# Fitting a minibinder to a strand of an AsmA-like domain

An exposed strand offers a binder backbone hydrogen bonds, but almost any sequence can supply the matching groups. Recognition must therefore come from side chains, which have to suit a mixture of greasy, polar and charged neighbours. Here that problem was posed to a 65-residue minibinder by an AsmA-like C-terminal domain-containing protein from Bacteroidales.

Target sequence: MEIKYKLQSIAETEFKINYDLDYSGLNRDKLQIQVGHEIKPVMDSDKIVIKAKVTILYEDGWIILATNTILMTFGLSPIKDVITVKGDGTFIAKNHLIIDTFLGAAIGALRGVFMKNLKGSPLENCYIPLIPLESVRPKGK

Starting binder: EIYAYATFIIFRGDKMLVVAQVLVYKDGKSEIEIEIINGEGMTEKELKFIISQAEEFIERFKKEN

Backbone model:
């Protein structure tokens, strides 16, 4: 009946910067930012696990300049009242607000961690752009 | 049942160029859907790279199971 949720943990699992590159000659217009996230419901434990990762790629030669990953775990009780599993095996949120809140929190946390990690580096002014959460909802089916 | 899903987003500057989504099912099957946004001028090489990143993600996800 009543849906309860909370943040259970945040962990940074990876951060790397490529320092072997000469950044003074870098064409910043060729920087590509890749943002990935994984959402894994754990129905038996009333949890949602979100992994969020950002990678800065230099398109000439497909060079990874930096990467940063965090893992966030949310409690969501009862999870079955938020997530419906359809007959074809897909799942959907009954109310996108809760899942959007968790995803937004994960992306926002990663954005802050990444900015701090890059401070003082050649990539200091790179940041994760705003992401319309509607565009990253599972289309499913 | 869906076991998990993942999304990859590629930006150049503030422009979102590609959204790739991967649905992983409990029986080990997976589906990849790629949507190109503001992708005018994207080369075949760039598309192949994006597909390879999605495939690498699927393999990593299956290992972590």

All structures and binding changes described here were computed, and none was measured.

In the starting model, the binder's first strand paired with target Ile33, Val35, His37 and Ile39, while its helix lay across target Gln34, Glu38, Leu57 and Trp62. Each round altered the parent, meaning the best design so far, and swaps were kept only when predicted binding improved. Residues belong to the binder unless marked as the target's.

## The paired strand and the helix beside it

Round 1 combined Gly13 to Lys with Phe49 to Tyr and was predicted to preserve affinity. Lys13 reached target Asp29, while Tyr49 stayed against target Gln34 and Leu57 but left Trp62. A salt bridge from Arg12 to target Glu59 also disappeared, so gains and losses may have cancelled.

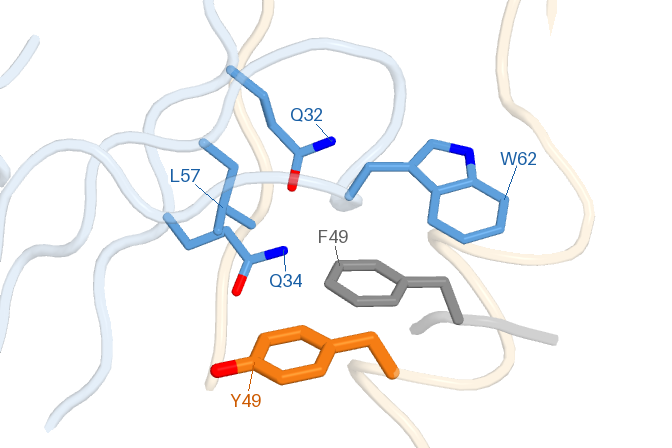
Phe49 to Tyr beside target Gln32, Gln34, Leu57 and Trp62, with the old side chain gray, the new one orange and target residues blue. Dashes in these pictures mark polar contacts in a single prediction; only those that persist from model to model count as bonds in the text.

Round 2 made Asp14 to Gly, Leu23 to Glu, Gln53 to Glu and Phe57 to Ala, and the modelled binder plausibly bound as well as before. Removing the ring at position 57 cost its contact with target Glu38, whereas Glu53 settled against target Gln34 and Tyr5 against target Arg137, perhaps in compensation.

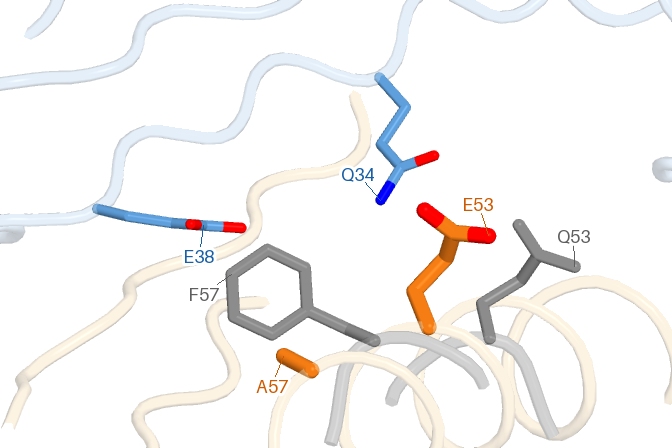
Gln53 to Glu and Phe57 to Ala, with target Gln34 and Glu38.

When round 3 introduced Tyr3 to Arg, Ala4 to Gly, Phe11 to Met and Glu46 to Ser, predicted binding was essentially unchanged. Met11 kept the backbone bond to target Ile33 and contact with Pro129, but no longer reached target Val35 or Ile131. Ser46 removed an acid from beside target Glu59 and hydrogen-bonded to target Gln32, which may have offset the thinner packing.

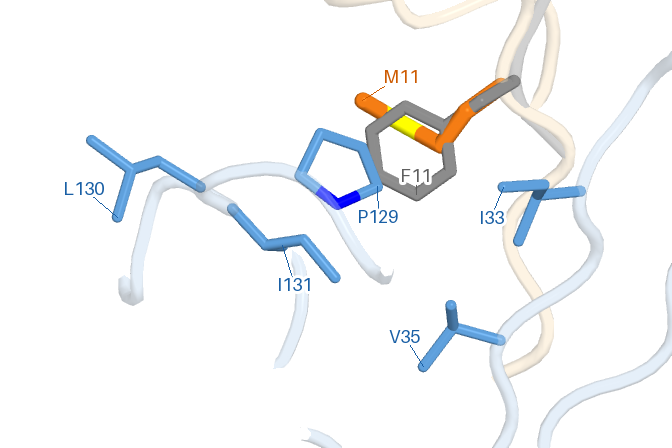
Phe11 to Met among target Ile33, Val35, Pro129 and Ile131.

Round 4, Tyr3 to Trp, was computed to be neutral for affinity. Tyrosine had only grazed target Lys40 and Pro41. The larger ring rested on that lysine, but the Arg12 salt bridge was lost elsewhere, and the starting design remained the parent.

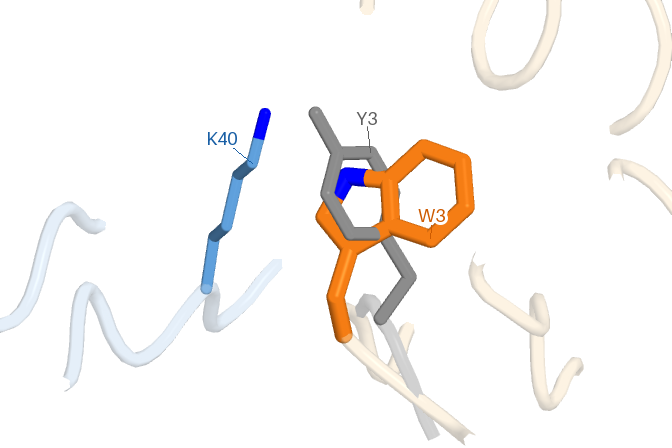
Tyr3 to Trp beside target Lys40.

With Ile10 to Met and Phe49 to Tyr in place in round 5, the modelled binder plausibly bound better. Met10 retained target Gln32 and Gln34 and extended to Leu57, while Tyr49 again gave up target Trp62. Ile50 also came against target Gln34. A long, flexible side chain seemed suited to reaching past the glutamines to the leucine, although the methionine was never tested alone. Both swaps were carried forward.

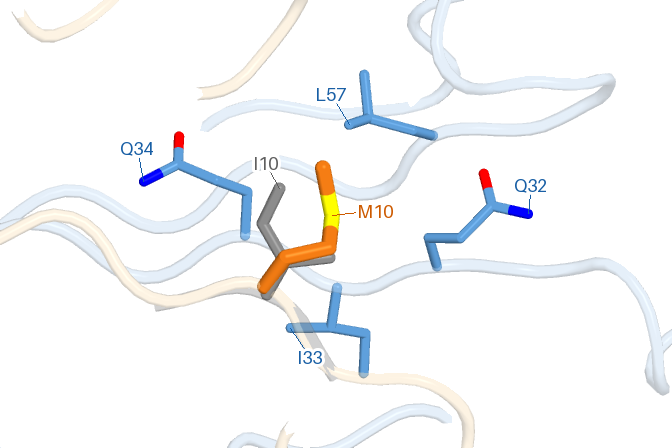
Ile10 to Met, with target Gln32, Ile33, Gln34 and Leu57.

When Phe57 to Met entered this new parent in round 6, predicted binding weakened. Both side chains lay against target Glu38, so the contacts did not explain the loss. Nor was a ring clearly essential, since alanine had been tolerated among the swaps of round 2.

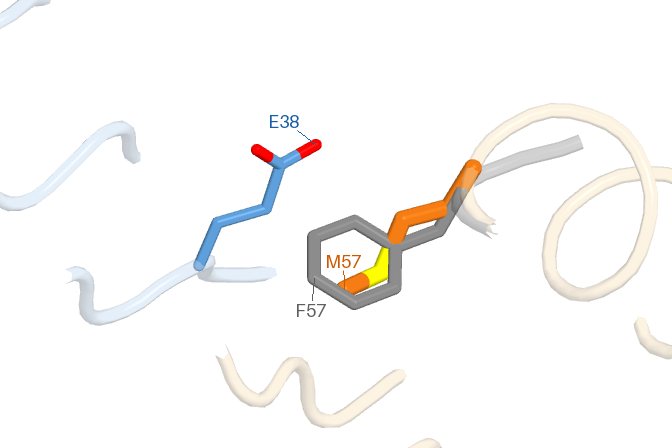
Phe57 to Met beside target Glu38.

## The hydrophobic patch and the outlying loops

Round 7 joined Phe11 to Arg, Ile50 to Val and Arg60 to Gln, and was predicted to lower affinity greatly. In the parent, Phe11 had nestled among target Ile33, Val35, Pro129 and Ile131, Ile50 had touched target Gln34, and Arg60 had formed a salt bridge with target Glu38. The variant could not be placed reliably, leaving its contacts unknown. Charge in a greasy patch and removal of the salt bridge were both reasonable suspects.

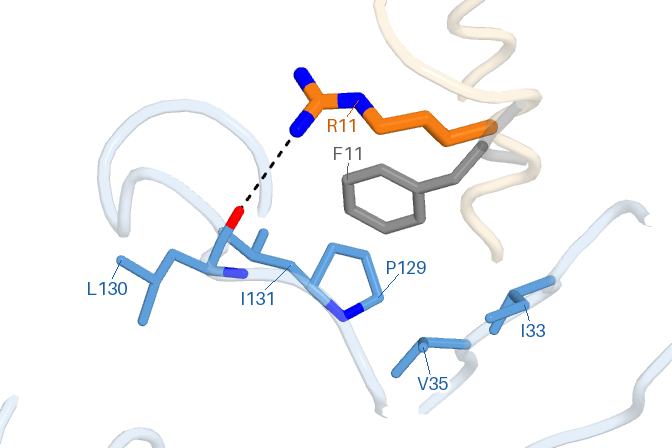
Phe11 to Arg, with target Ile33, Val35, Pro129 and Ile131.

Given Tyr3 to Trp and Val19 to Ala in round 8, the binder was expected to bind about as well as its parent. Trp3 merely brushed the region around target Lys40, and position 19 made no lasting contact in either form. A new salt bridge from Glu33 to target Lys139 brought no evident net benefit.

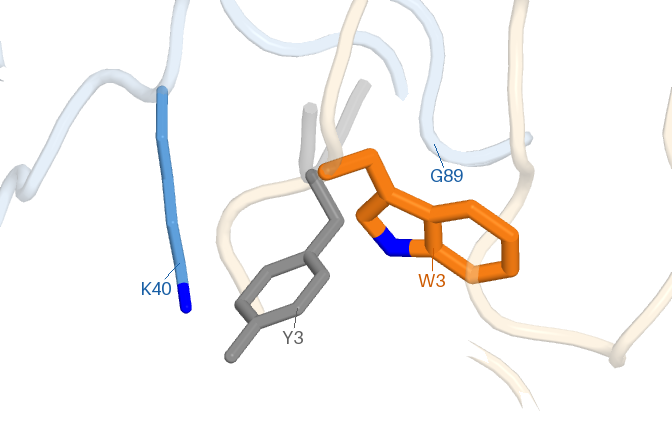
Tyr3 to Trp, with target Lys40 and Gly89.

When round 9 introduced Tyr25 to Leu and Lys45 to Leu, computed binding weakened. Leu25 gained contact with target Gly89, but Leu45 lost target Trp62 and remained beside target Asp60. Lysine can lay its carbon chain on a ring while offering positive charge to an acid, so losing that combination may have mattered.

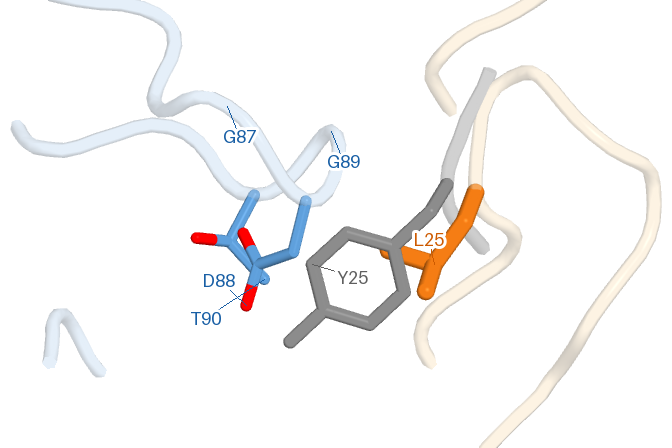
Tyr25 to Leu beside target Gly87, Asp88, Gly89 and Thr90.

Round 10, Phe11 to Val, was predicted to lower affinity. The backbone bond to target Ile33 survived, but side-chain packing shrank to target Pro129 alone, and Thr7 and Asp14 lost hydrogen bonds elsewhere. This single swap suggested that a hydrophobic residue also needed enough reach to cover the patch.

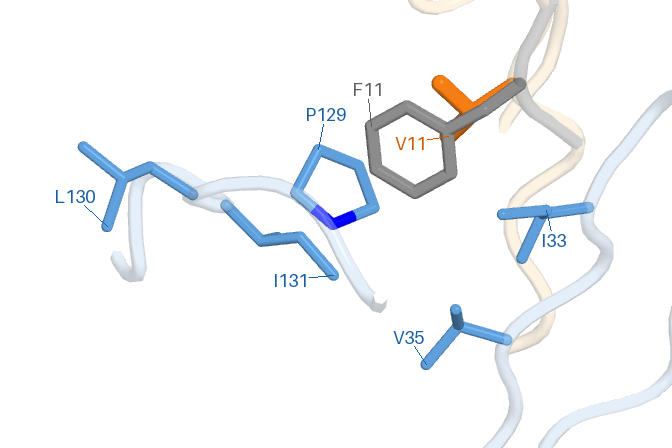
Phe11 to Val among target Ile33, Val35, Pro129 and Ile131.

With Ile2 to Glu in round 11, the modelled binder plausibly bound better, and the swap was kept. Neither residue held a steady contact with the target. Neighbouring Tyr3 gained target Gly89, hinting at a shift of the loop, but the contacts gave no direct explanation.

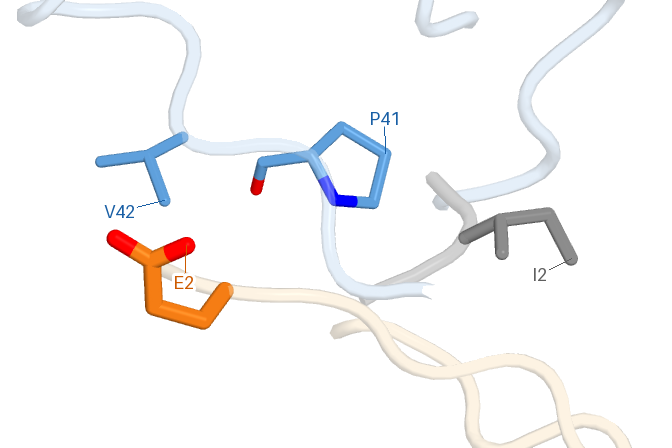
Ile2 to Glu near target Pro41 and Val42, with the old binder laid onto the new pose.

When Leu23 to His followed in round 12, predicted binding improved, and histidine joined the parent. Leucine had made no lasting contact, and histidine only skimmed target Lys139. The benefit may have been indirect: Tyr5 met target Arg137, Phe8 met target Gly36 and Tyr25 met target Gly89, although Ile9 lost target Ile131.

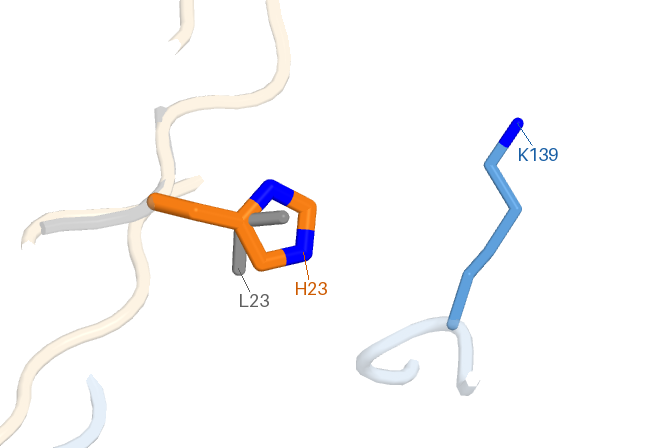
Leu23 to His beside target Lys139.

Round 13, Phe11 to Asn, was computed to reduce affinity sharply. Like valine, asparagine kept the backbone bond to target Ile33 and packed only against target Pro129. Its larger penalty probably reflected a polar amide placed among nonpolar groups that could not replace its hydrogen bonds to water.

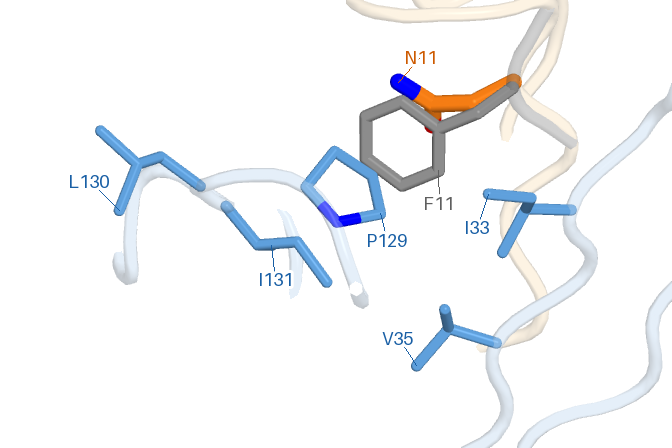
Phe11 to Asn among target Ile33, Val35, Pro129 and Ile131.

Carrying Phe11 to Leu, Arg12 to Met and Glu46 to Pro in round 14, the modelled binder plausibly bound worse. Leu11 preserved strand pairing but lost the ring's packing, while Met12 settled on target Gln32. Pro46 gave up a hydrogen bond to that glutamine and could also have disturbed the helix, so the loss could not be assigned to one swap.

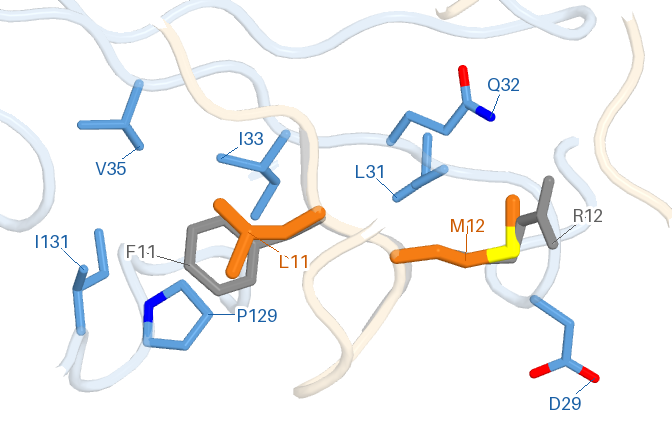
Phe11 to Leu and Arg12 to Met, with target Gln32, Ile33, Val35, Pro129 and Ile131.

## The helix face and the rim of the interface

When round 15 introduced Lys45 to Arg and Gln53 to Glu, predicted binding weakened. Arg45 retained target Asp60 and Trp62. Glu53, like glutamine, only grazed target Gln34, and it approached the target's own Lys53 without forming a salt bridge. These small differences left the decline unexplained.

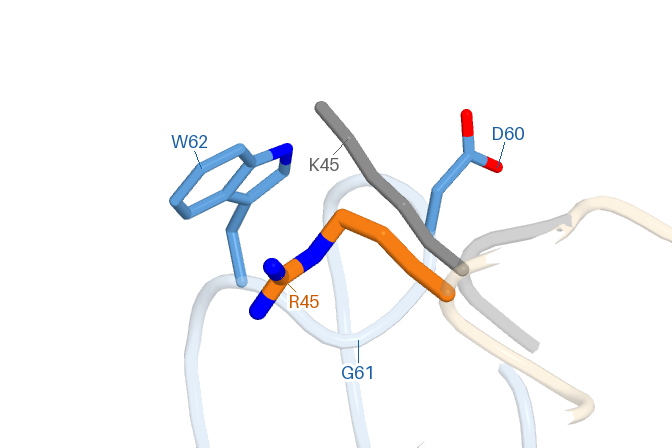
Lys45 to Arg beside target Asp60, Gly61 and Trp62.

Round 16 combined Glu2 to Ile, Thr7 to Ser, Asp14 to Phe and Phe61 to Ile, and was predicted to enhance affinity. Phe14 lay against target Tyr127 and Pro129, surfaces suited to a ring, where aspartate had scarcely touched the proline. Ser7 kept the backbone bond to target His37 and contact with Val136, and position 61 stayed clear of the target.

Restoring Ile2 removed a salt bridge that Glu2 had by then formed with target Lys40, but Glu64 took up that partner. Tyr5 also gained packing against target Ile39 and Val136. All four swaps were carried forward, their separate contributions unresolved.

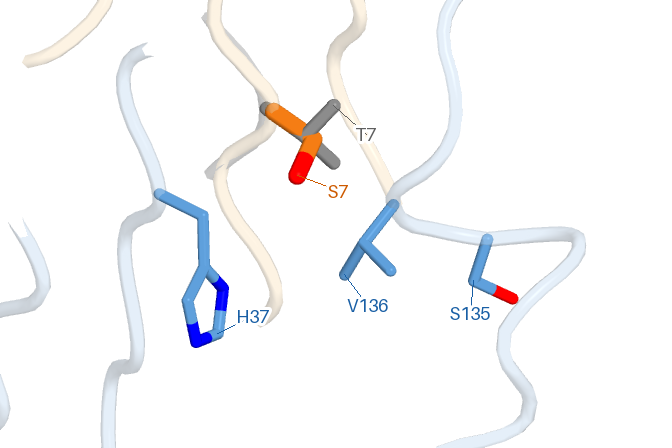
Thr7 to Ser, with target His37, Ser135 and Val136.

With Tyr3 to Pro, Tyr25 to Ser and Lys45 to Arg in round 17, the modelled binder plausibly bound better, and all three were kept. Position 3 moved from target Pro41, Val85 and Gly89 to Thr90 and Phe91. Ser25 rested on target Gly89, giving up tyrosine's contact with target Thr90 and its hydrogen bond to target Lys141.

Lys26 now formed a backbone hydrogen bond with target Gly89, suggesting that smaller side chains had let the main chains approach. Arg45 kept the same partners as lysine and had also appeared in the unfavorable round 15, so its own value remained uncertain.

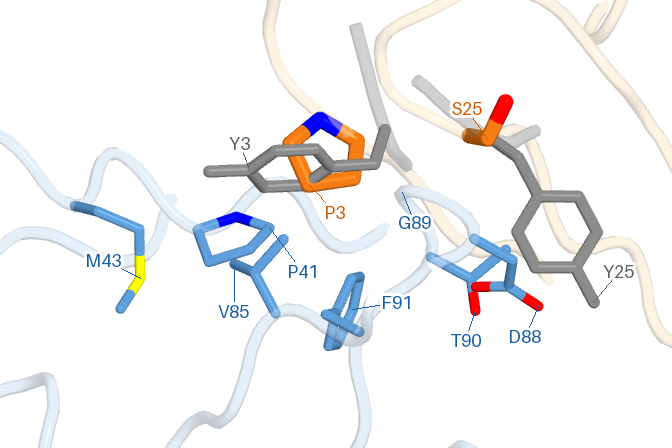
Tyr3 to Pro and Tyr25 to Ser, with target Pro41, Val85, Gly89, Thr90 and Phe91.

## The whole interface

The design from round 17 was the best overall, with a confidently modelled interface and far better predicted binding than the start. It differed from the start by Pro3, Ser7, Met10, Phe14, His23, Ser25, Arg45, Tyr49 and Ile61.

Final binder: EIPAYASFIMFRGFKMLVVAQVHVSKDGKSEIEIEIINGEGMTERELKYIISQAEEFIERIKKEN

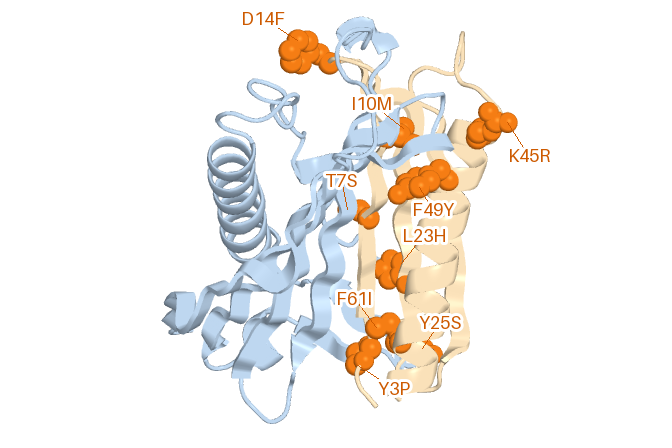
The final complex, with the target pale blue, the binder pale orange and side chains that differ from the start as orange spheres.

The predictions favored a binder whose positions 5, 7, 9 and 11 paired with the target strand, with Tyr5 also packed against target Ile39, Phe91 and Pro138. The clearest preference was for a large hydrophobic side chain at position 11, facing target Ile33, Pro129 and Ile131. Nothing tried surpassed phenylalanine there, and methionine was tolerated in the company of other swaps.

Around this core, the favored combinations had a long nonpolar residue at 10, rings at 14 and 49, and compact residues at 3 and 25 near target Gly89 to Phe91. Single swaps favored histidine over leucine at 23 and phenylalanine over methionine at 57. Along the helix, the best model placed positive side chains at 45 and 60 near target Asp60 and Glu38, and a negative one at 64 beside target Lys40.

The predictions argued most strongly against short, polar or charged residues at position 11, and more tentatively against removing the charges at 45 and 60 or putting proline at 46. Backbone pairing alone did not preserve predicted affinity, which also appeared to depend on covering the hydrophobic patch beside the strand.